The starting design is a 126-residue nanobody that sits against an acylphosphatase from the Terrabacteria group, along an exposed strand and the helix beside it.

Target sequence: MKAFKGTVRGRVQGVGFRYSTRDVAIRLGLHGWVRNTPDGAVSVFAQGEEVAIDRFLEYLQEGPRVARVDAVMVDVVDIDLTLDRFEIR

Starting nanobody: EVQLLESGGGLVQAGDSLRLSCAASGRPFSDYQLGWFRQAPGKEREFVAAIGWSGKLQYYADSVKGRFTISRDNAKNTVYLQMNSLKPEDTAIYYCAADRSRGLSANVYGHAYDYWGQGTQVTVSS

Here is the predicted structure of the unmutated complex.
């Protein structure tokens, strides 16, 4: 069980990124959240099995078709036992 | 087989900047995820930063976040570590390492890298 917090930069707001991210996270069995930030990025927290985390990180580098992802900064963090689903915030 | 050669180390004062380079030869650089590690005297080697093959995915140790920036130029087969606001605690031999895995989290979570450079010394005097 691993967790990370990520910051996705590029043309990533207003392009369905949060909804696409939740759908992918649910398919991968990940718990966490995704939100837009005031500075134009998408912030994400995800936790789950290492293989699922790797696949989720592959997705974040591309996003939905209309998005342009320029960078994903990842912090390895401790798991959050209070999270039992994946939400858009 | 890939060979890695670090350069750009040296003696600087606290607050200075340095840029390390790691040149790869032998195989296409774009096949590798790369990282920087460092080892201070009497300590275990520790993770500094890593970058995925596309350059988009980036990881940093907490001790260097905001001060160091990793980047890569696949056309030049080179990865860089820009080190700003250097502190005496940053004194170490810095190693470049490469891994063919596409599992990016594996490299951050401590999987052994397949290929290592010889290292370059960075010394930060107070």
């Amino acid at each position: 069980m691993k967790a990370f917090k990520g910051t996705v930069r590029g043309r990533v707001q207003g392009v369905g990124f949060r909804y696409s991210t939740r759908d992918v996270a649910i398919r991968l069995g990940l718990h966490g959240w995704v939100r837009n930030t005031p500075d134009g990025a998408v912030s994400v927290f995800a936790q789950g099995e290492e293989v699922a985390i790797d696949r989720f990180l592959e997705y974040l580098q591309e996003g939905p078709r209309v998005a342009r992802v320029d960078a994903v900064m990842v912090d390895v963090v401790d798991i959050d036992l209070t999270l039992d689903r994946f939400e858009i915030r | 087989e890939v060979q890695l050669l670090e350069s750009g180390g040296g003696l600087v004062q606290a607050g200075d900047s340095l840029r390390l380079s790691c040149a790869a030869s032998g195989r296409p650089f774009s096949d590798y995820q790369l990282g920087w590690f460092r080892q201070a005297p009497g300590k275990e080697r520790e993770f500094v930063a890593a970058i995925g093959w596309s350059g988009k995915l980036q990881y940093y140790a907490d001790s260097v976040k905001g001060r160091f920036t990793i980047s890569r130029d696949n056309a030049k087969n080179t990865v860089y570590l820009q080190m700003n606001s250097l502190k005496p605690e940053d004194t170490a031999i810095y190693y470049c390492a490469a891994d063919r895995s596409r599992g990016l989290s594996a490299n951050v979570y401590g999987h052994a890298y397949d290929y290592w450079g010889q290292g370059t010394q960075v010394t930060v005097s107070s």

Numbering is sequential along each chain, with no antibody scheme. The binder's CDR2 pairs backbone to backbone with the target's V72 and V74, and also reaches target Q61 and E62 on the helix. CDR3 touches target D54 and V76, while the framework meets target M73 and D75.

All structures and outcomes here are computed, and none has been checked by experiment. Each step mutates the best design so far, called the working design, and is compared with it.

## Step 1: D99L+A106D

In CDR3, binder D99 has no steady contact and A106 only grazes target E50. In which direction does D99L+A106D push predicted binding?

Upward. D106 forms a salt bridge with target K2, while L99 stays out of contact and binder K65 stops packing against target D75. The new charge pair is a plausible cause, though the two mutations are not tested separately. Both enter the working design.

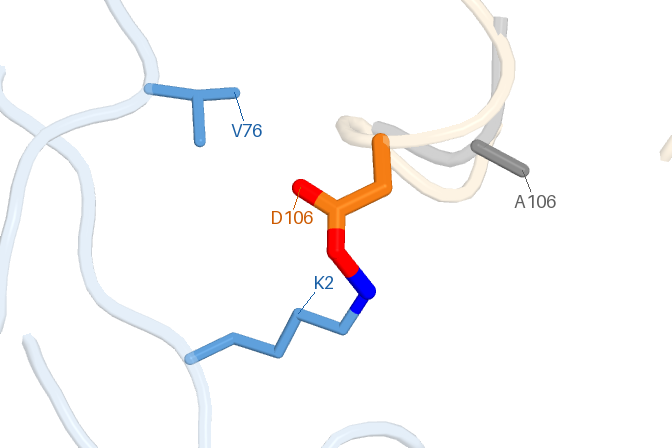
A106D near target K2 and V76, with the old binder laid onto the new pose, the old side chain gray, the new one orange and target residues blue. Here and below, any dashes link polar atoms that lie close in one sampled model; the discussion ignores those that don't recur across predictions.

## Step 2: R102T+Y109D

Binder R102 has no lasting contact, while Y109 lies against target V76 and hydrogen-bonds to its backbone. Is R102T+Y109D predicted to enhance affinity, reduce it or be neutral?

It reduces it sharply. Neither new residue holds on to the target. A short, charged aspartate is probably a poor substitute for a ring covering a valine, although R102T may contribute. Both are discarded.

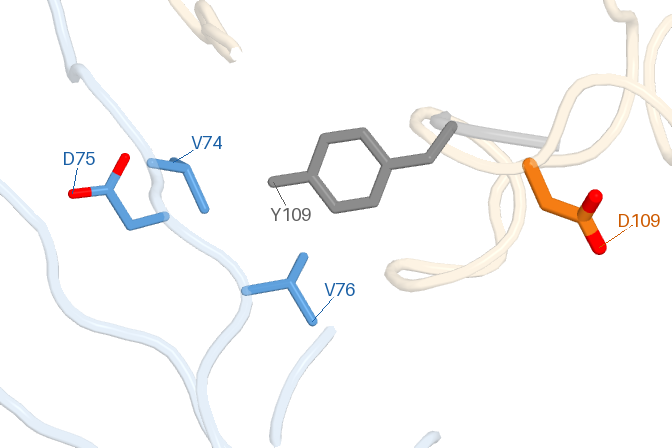
Y109D beside target V74, D75 and V76.

## Step 3: S105T

Binder S105 now just brushes target I53, L57 and V76. Does S105T leave predicted affinity where it is?

No, it increases. T105 packs against target V76. Threonine keeps the hydroxyl and adds a methyl group, which seems to suit these hydrophobic neighbors. The working design takes on S105T.

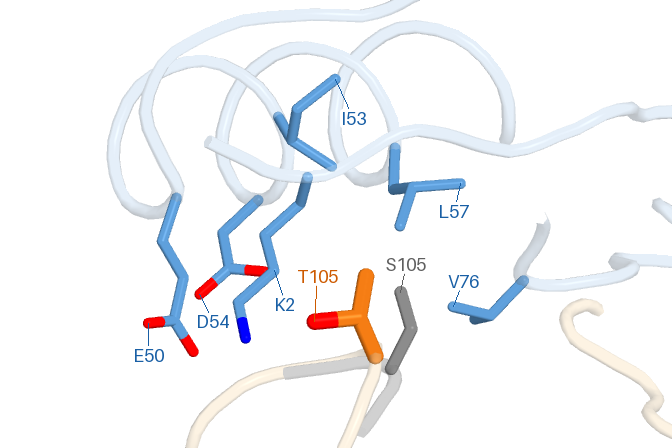
S105T among target K2, E50, I53, D54, L57 and V76.

## Step 4: G52N+V108I

Neither G52 in the binder's CDR2 nor V108 in its CDR3 touches the target consistently at this point. How is modelled binding affected by G52N+V108I?

Positively. N52 hydrogen-bonds to target Q61, and I108 makes no steady contact. Pairing one amide with another is the visible explanation, but an indirect effect of the isoleucine is possible. Both mutations are carried forward.

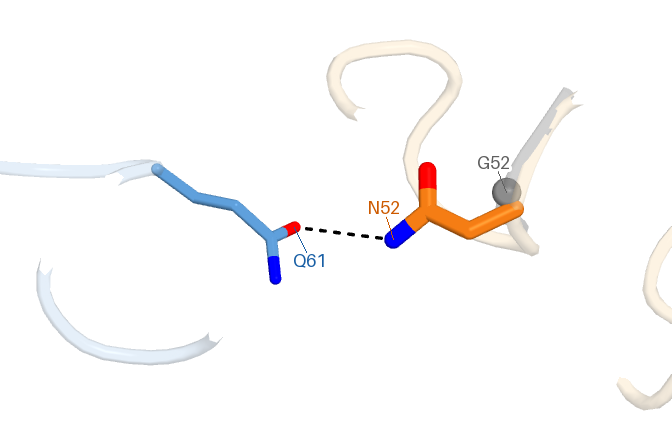
G52N next to target Q61.

## Step 5: Y59L+D106P

Binder Y59 rests on target V74, and D106 pairs with target K2 while sitting near the like-charged E50. What happens to predicted binding with Y59L+D106P?

It goes down a long way. L59 still packs on V74, but P106 makes no steady contact. Binder Y60 gains backbone bonds to the target strand, while the binder's S54 hydrogen bond and K65 salt bridge disappear. Lost charge pairs and a shifted fit may both matter. The working design stands.

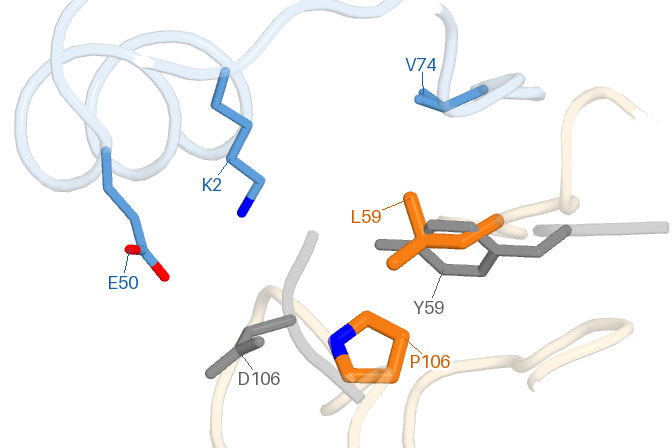
Y59L+D106P with target K2, E50 and V74.

## Step 6: Y59F

Y59F removes only the hydroxyl from the binder ring that lies on target V74. Would it make the binder better in the model?

Probably not; it looks far worse. F59 keeps the V74 contact, yet in CDR3, L104 lets go of target D54 and T105 leaves target V76. The hydroxyl may help position the loops, though the contacts do not show how. Tyrosine stays.

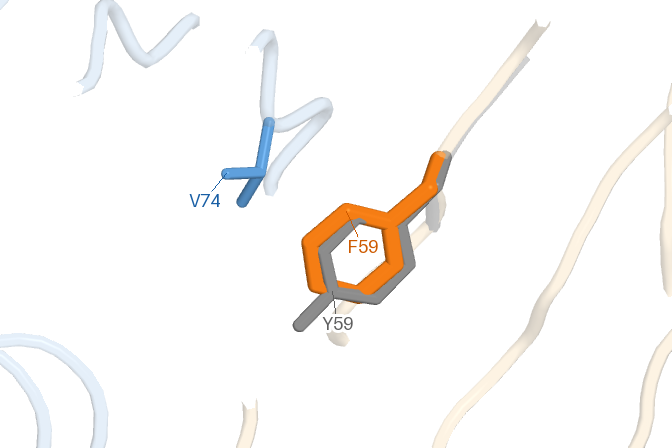
Y59F against target V74.

## Step 7: S54G+Y59N

Binder S54 hydrogen-bonds to target Q61, and Y59 covers target V74. Which way does S54G+Y59N move predicted binding?

Steeply downward. G54 has no side chain to bond with, and N59 only skims target V74 and D75. Other contacts rearrange, with binder L104 moving from target D54 to E58. Shrinking two contact residues probably loosens the fit, and the pair is dropped.

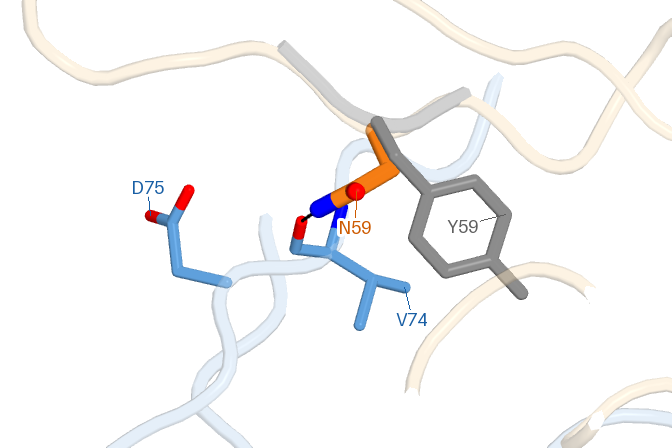
Y59N near target V74 and D75.

## Step 8: K56H

Binder K56 packs on target Q61, hydrogen-bonds to its backbone, forms a salt bridge with target E62 and pairs its own backbone with target V72. Should K56H be classed as raising, lowering or preserving expected affinity?

Lowering it, by a lot. The variant has no reliably predicted position on the target, so its contacts cannot be read. Histidine is shorter and mostly uncharged, and presumably cannot reproduce lysine's reach and charge pairing. Lysine remains.

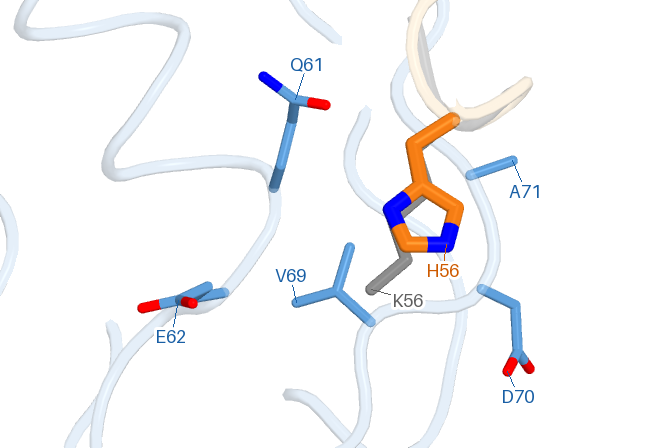
K56H with target Q61, E62, V69, D70 and A71.

## Step 9: N52W+Q58M

Binder N52 bonds to target Q61, and Q58 pairs through its backbone with target V72 and V74. Does predicted affinity stay the same with N52W+Q58M?

No, it drops heavily. M58 keeps the backbone bonds, but W52 finds no steady partner. CDR3 also loses its packing on target D54 and V76 and its salt bridge to target K2. Either mutation could be disturbing the fit, and neither is kept.

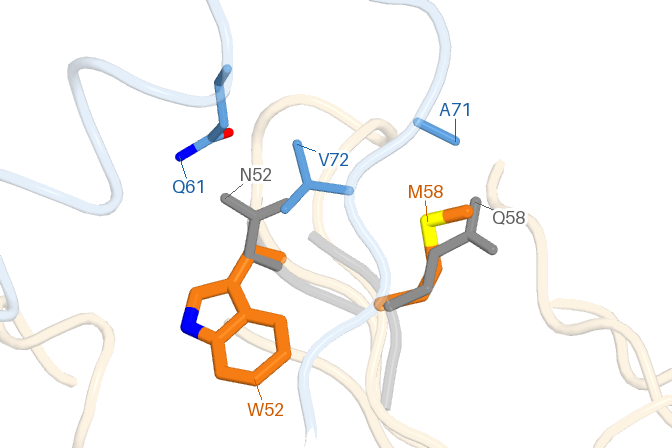
N52W+Q58M near target Q61, A71 and V72.

## Step 10: N52T+K56M

Binder N52 and K56 both engage target Q61, and K56 also reaches target E62 and V72. How does N52T+K56M affect computed binding?

Very negatively, and no dependable pose emerges. Methionine has roughly lysine's length without its charge, so the result fits a need for the E62 salt bridge, though N52T may share the blame. The working design is unchanged.

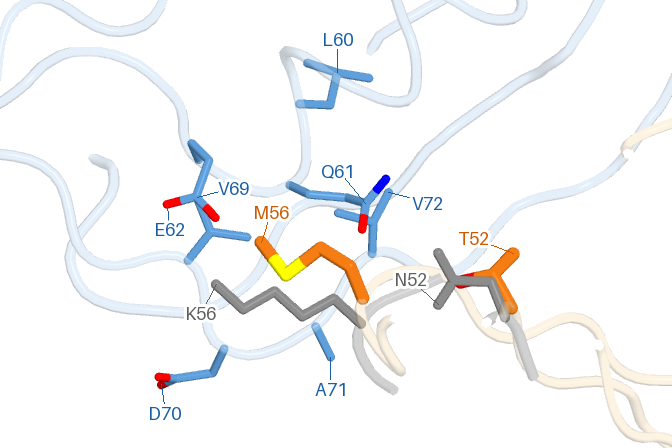
N52T+K56M laid onto the earlier design's pose, with target L60, Q61, E62, V69, D70, A71 and V72.

## Step 11: S54N+Y59F

Binder S54 offers its hydroxyl to target Q61, while Y59 sits on target V74. What becomes of predicted binding in the S54N+Y59F variant?

It falls a great deal. Both contacts survive, but binder L104 loses its backbone bond to target D54, and T105 trades packing on target V76 for a bond to D54. Y59F alone gives a large drop with similar losses, so this says little about S54N. Both are set aside.

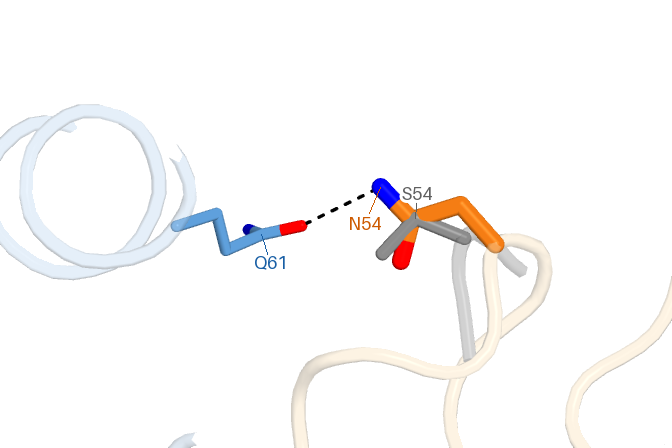
S54N beside target Q61.

## Step 12: Q58M

Binder Q58 holds target V72 and V74 through backbone hydrogen bonds. Would Q58M on its own be expected to improve the binder?

Probably not; it looks much worse. M58 retains those bonds and adds packing on target A71. However, binder T105 shifts from target V76 to E50, L104 stops packing on target D54, and D106 parts from target K2. The local gain seems to come at the expense of CDR3, so glutamine stays.

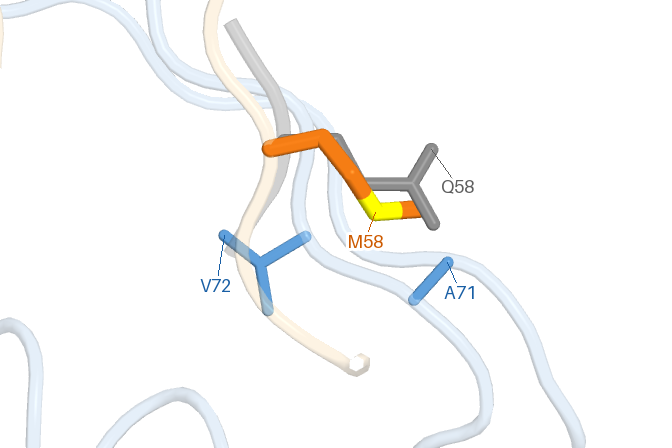
Q58M near target A71 and V72.

## Step 13: G103D

G103, in the binder's CDR3, lightly touches target D54. In which direction does G103D send modelled binding?

Downward. D103 lands near two like charges, target E50 and D54. Binder L104 stops packing on D54, and binder L57 separates from the target's own L57. An added side chain may crowd this spot or reshape the loop, with repulsion a possible extra cost. Glycine is retained.

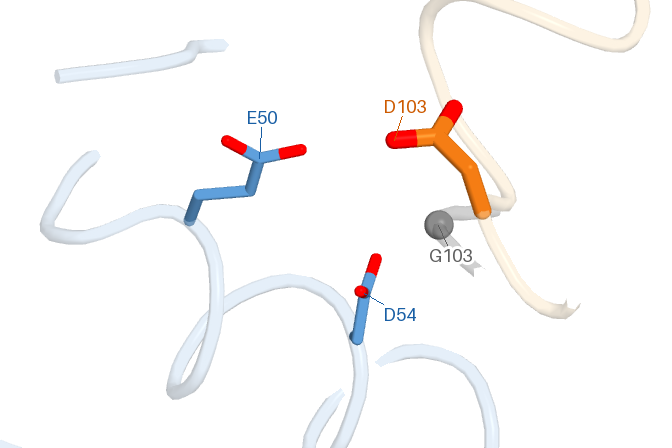
G103D facing target E50 and D54.

## Step 14: Q58Y+R102K

Binder Q58 is backbone-paired with target V72 and V74, and R102 now grazes target D54. Is Q58Y+R102K predicted to be enhancing, reducing or neutral for affinity?

Strongly reducing. Y58 keeps the pairing and packs on target A71, while K102 has no steady contact. As with methionine, reaching A71 brings no overall gain, but the contacts do not explain so large a fall. Neither mutation goes forward.

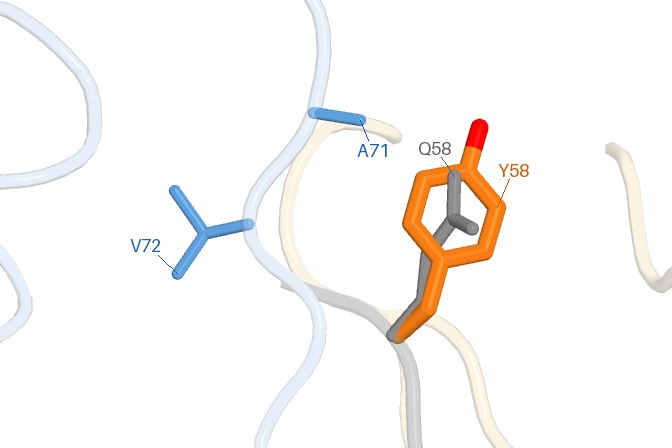
Q58Y alongside target A71 and V72.

## Step 15: G103I

G103I puts a branched, uncharged side chain where the binder's glycine brushes target D54. Does it leave predicted affinity as it is?

No, it drops markedly. I103 makes only glancing contact with target E50 and D54, and binder L57 and L104 lose the same packing as with aspartate. Since a neutral residue does this too, glycine's small size or flexibility is probably what counts. The mutation is discarded.

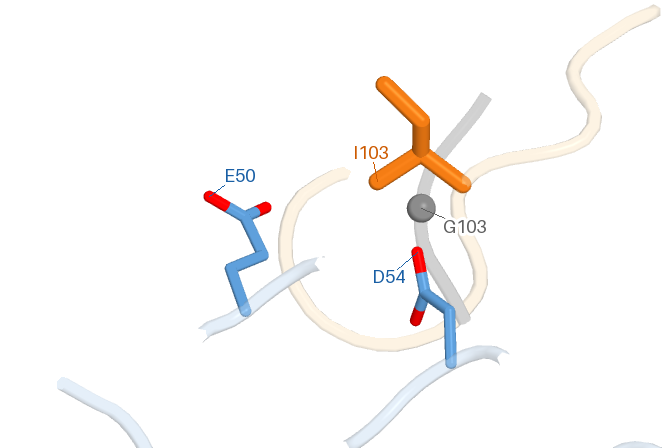
G103I close to target E50 and D54.

## Step 16: L104K

Binder L104 packs against target D54 and L57, and its backbone hydrogen-bonds to D54. How does predicted binding respond to L104K?

It weakens greatly. Despite the acidic residues nearby, K104 makes no steady contact, and binder T105 comes off target V76. This spot appears to favor hydrophobic packing over an extra positive charge, and leucine stays.

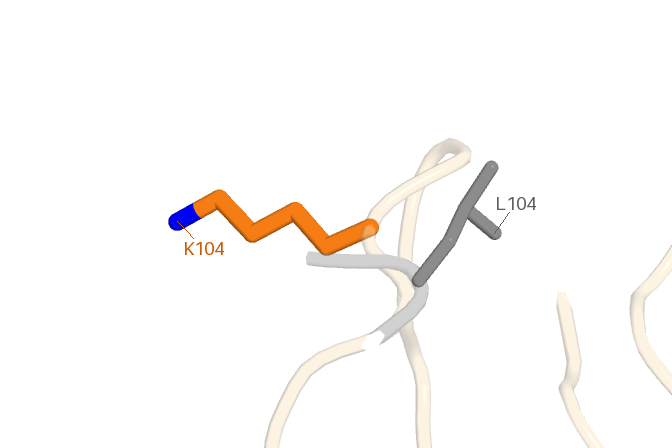
L104K, with the old binder laid onto the new pose and no target residue near enough to draw.

## Step 17: Y59G

Y59G removes the whole binder side chain that packs on target V74. What happens to computed binding?

It goes far down. G59 hardly reaches V74, binder S54 and L57 lose their contacts with target Q61, and binder L104 slides from target D54 to E58. With the other substitutions here, this suggests that tyrosine helps seat both loops. The working design keeps it.

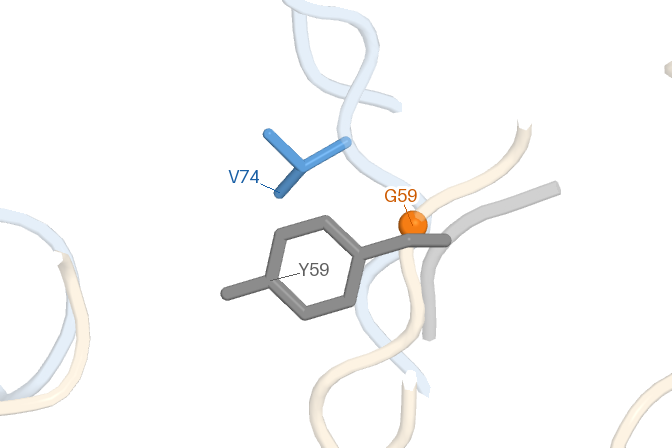
Y59G beside target V74.

## What this target wants

The best design is the one from step 4, carrying G52N+D99L+S105T+A106D+V108I. It is predicted to bind far better than the start, with a confidently modelled interface.

Final nanobody: EVQLLESGGGLVQAGDSLRLSCAASGRPFSDYQLGWFRQAPGKEREFVAAINWSGKLQYYADSVKGRFTISRDNAKNTVYLQMNSLKPEDTAIYYCAALRSRGLTDNIYGHAYDYWGQGTQVTVSS

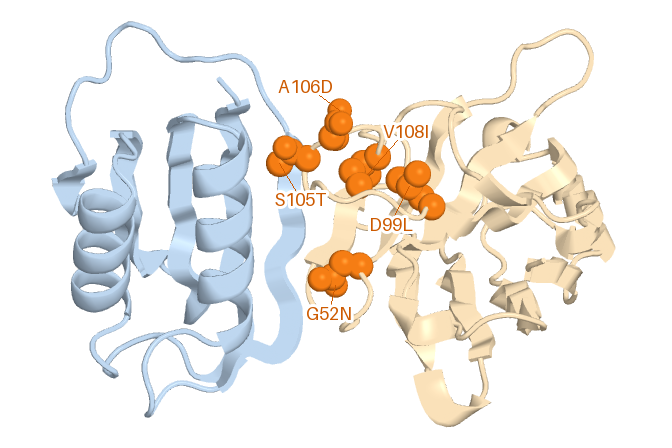
The final complex, with the target pale blue, the binder pale orange and the side chains that differ from the start as orange spheres.

The predictions favor a CDR2 that pairs with the target strand at V72 and V74 while holding the helix. On the binder, that means small hydrogen-bonding residues at 52 and 54 for target Q61, lysine at 56 for target E62, a hydrophobic leucine at 57, glutamine at 58 and tyrosine at 59. Framework Y60 and K65 add contacts with target M73 and D75.

In CDR3, they favor glycine at 103, leucine at 104 against target D54 and L57, threonine at 105 and tyrosine at 109 against target V76, and aspartate at 106 opposite target K2. The evidence for binder positions 52, 54, 106 and 109 comes only from paired mutations, and L99 and I108 have no demonstrated role.

The changes to avoid, on these predictions, are adding a side chain at 103, putting lysine at 104, removing the charge at 56, swapping 58 for a bulky hydrophobic residue, and replacing Y59, even with phenylalanine. A contact kept or gained in one loop is worth little if the other loop slips.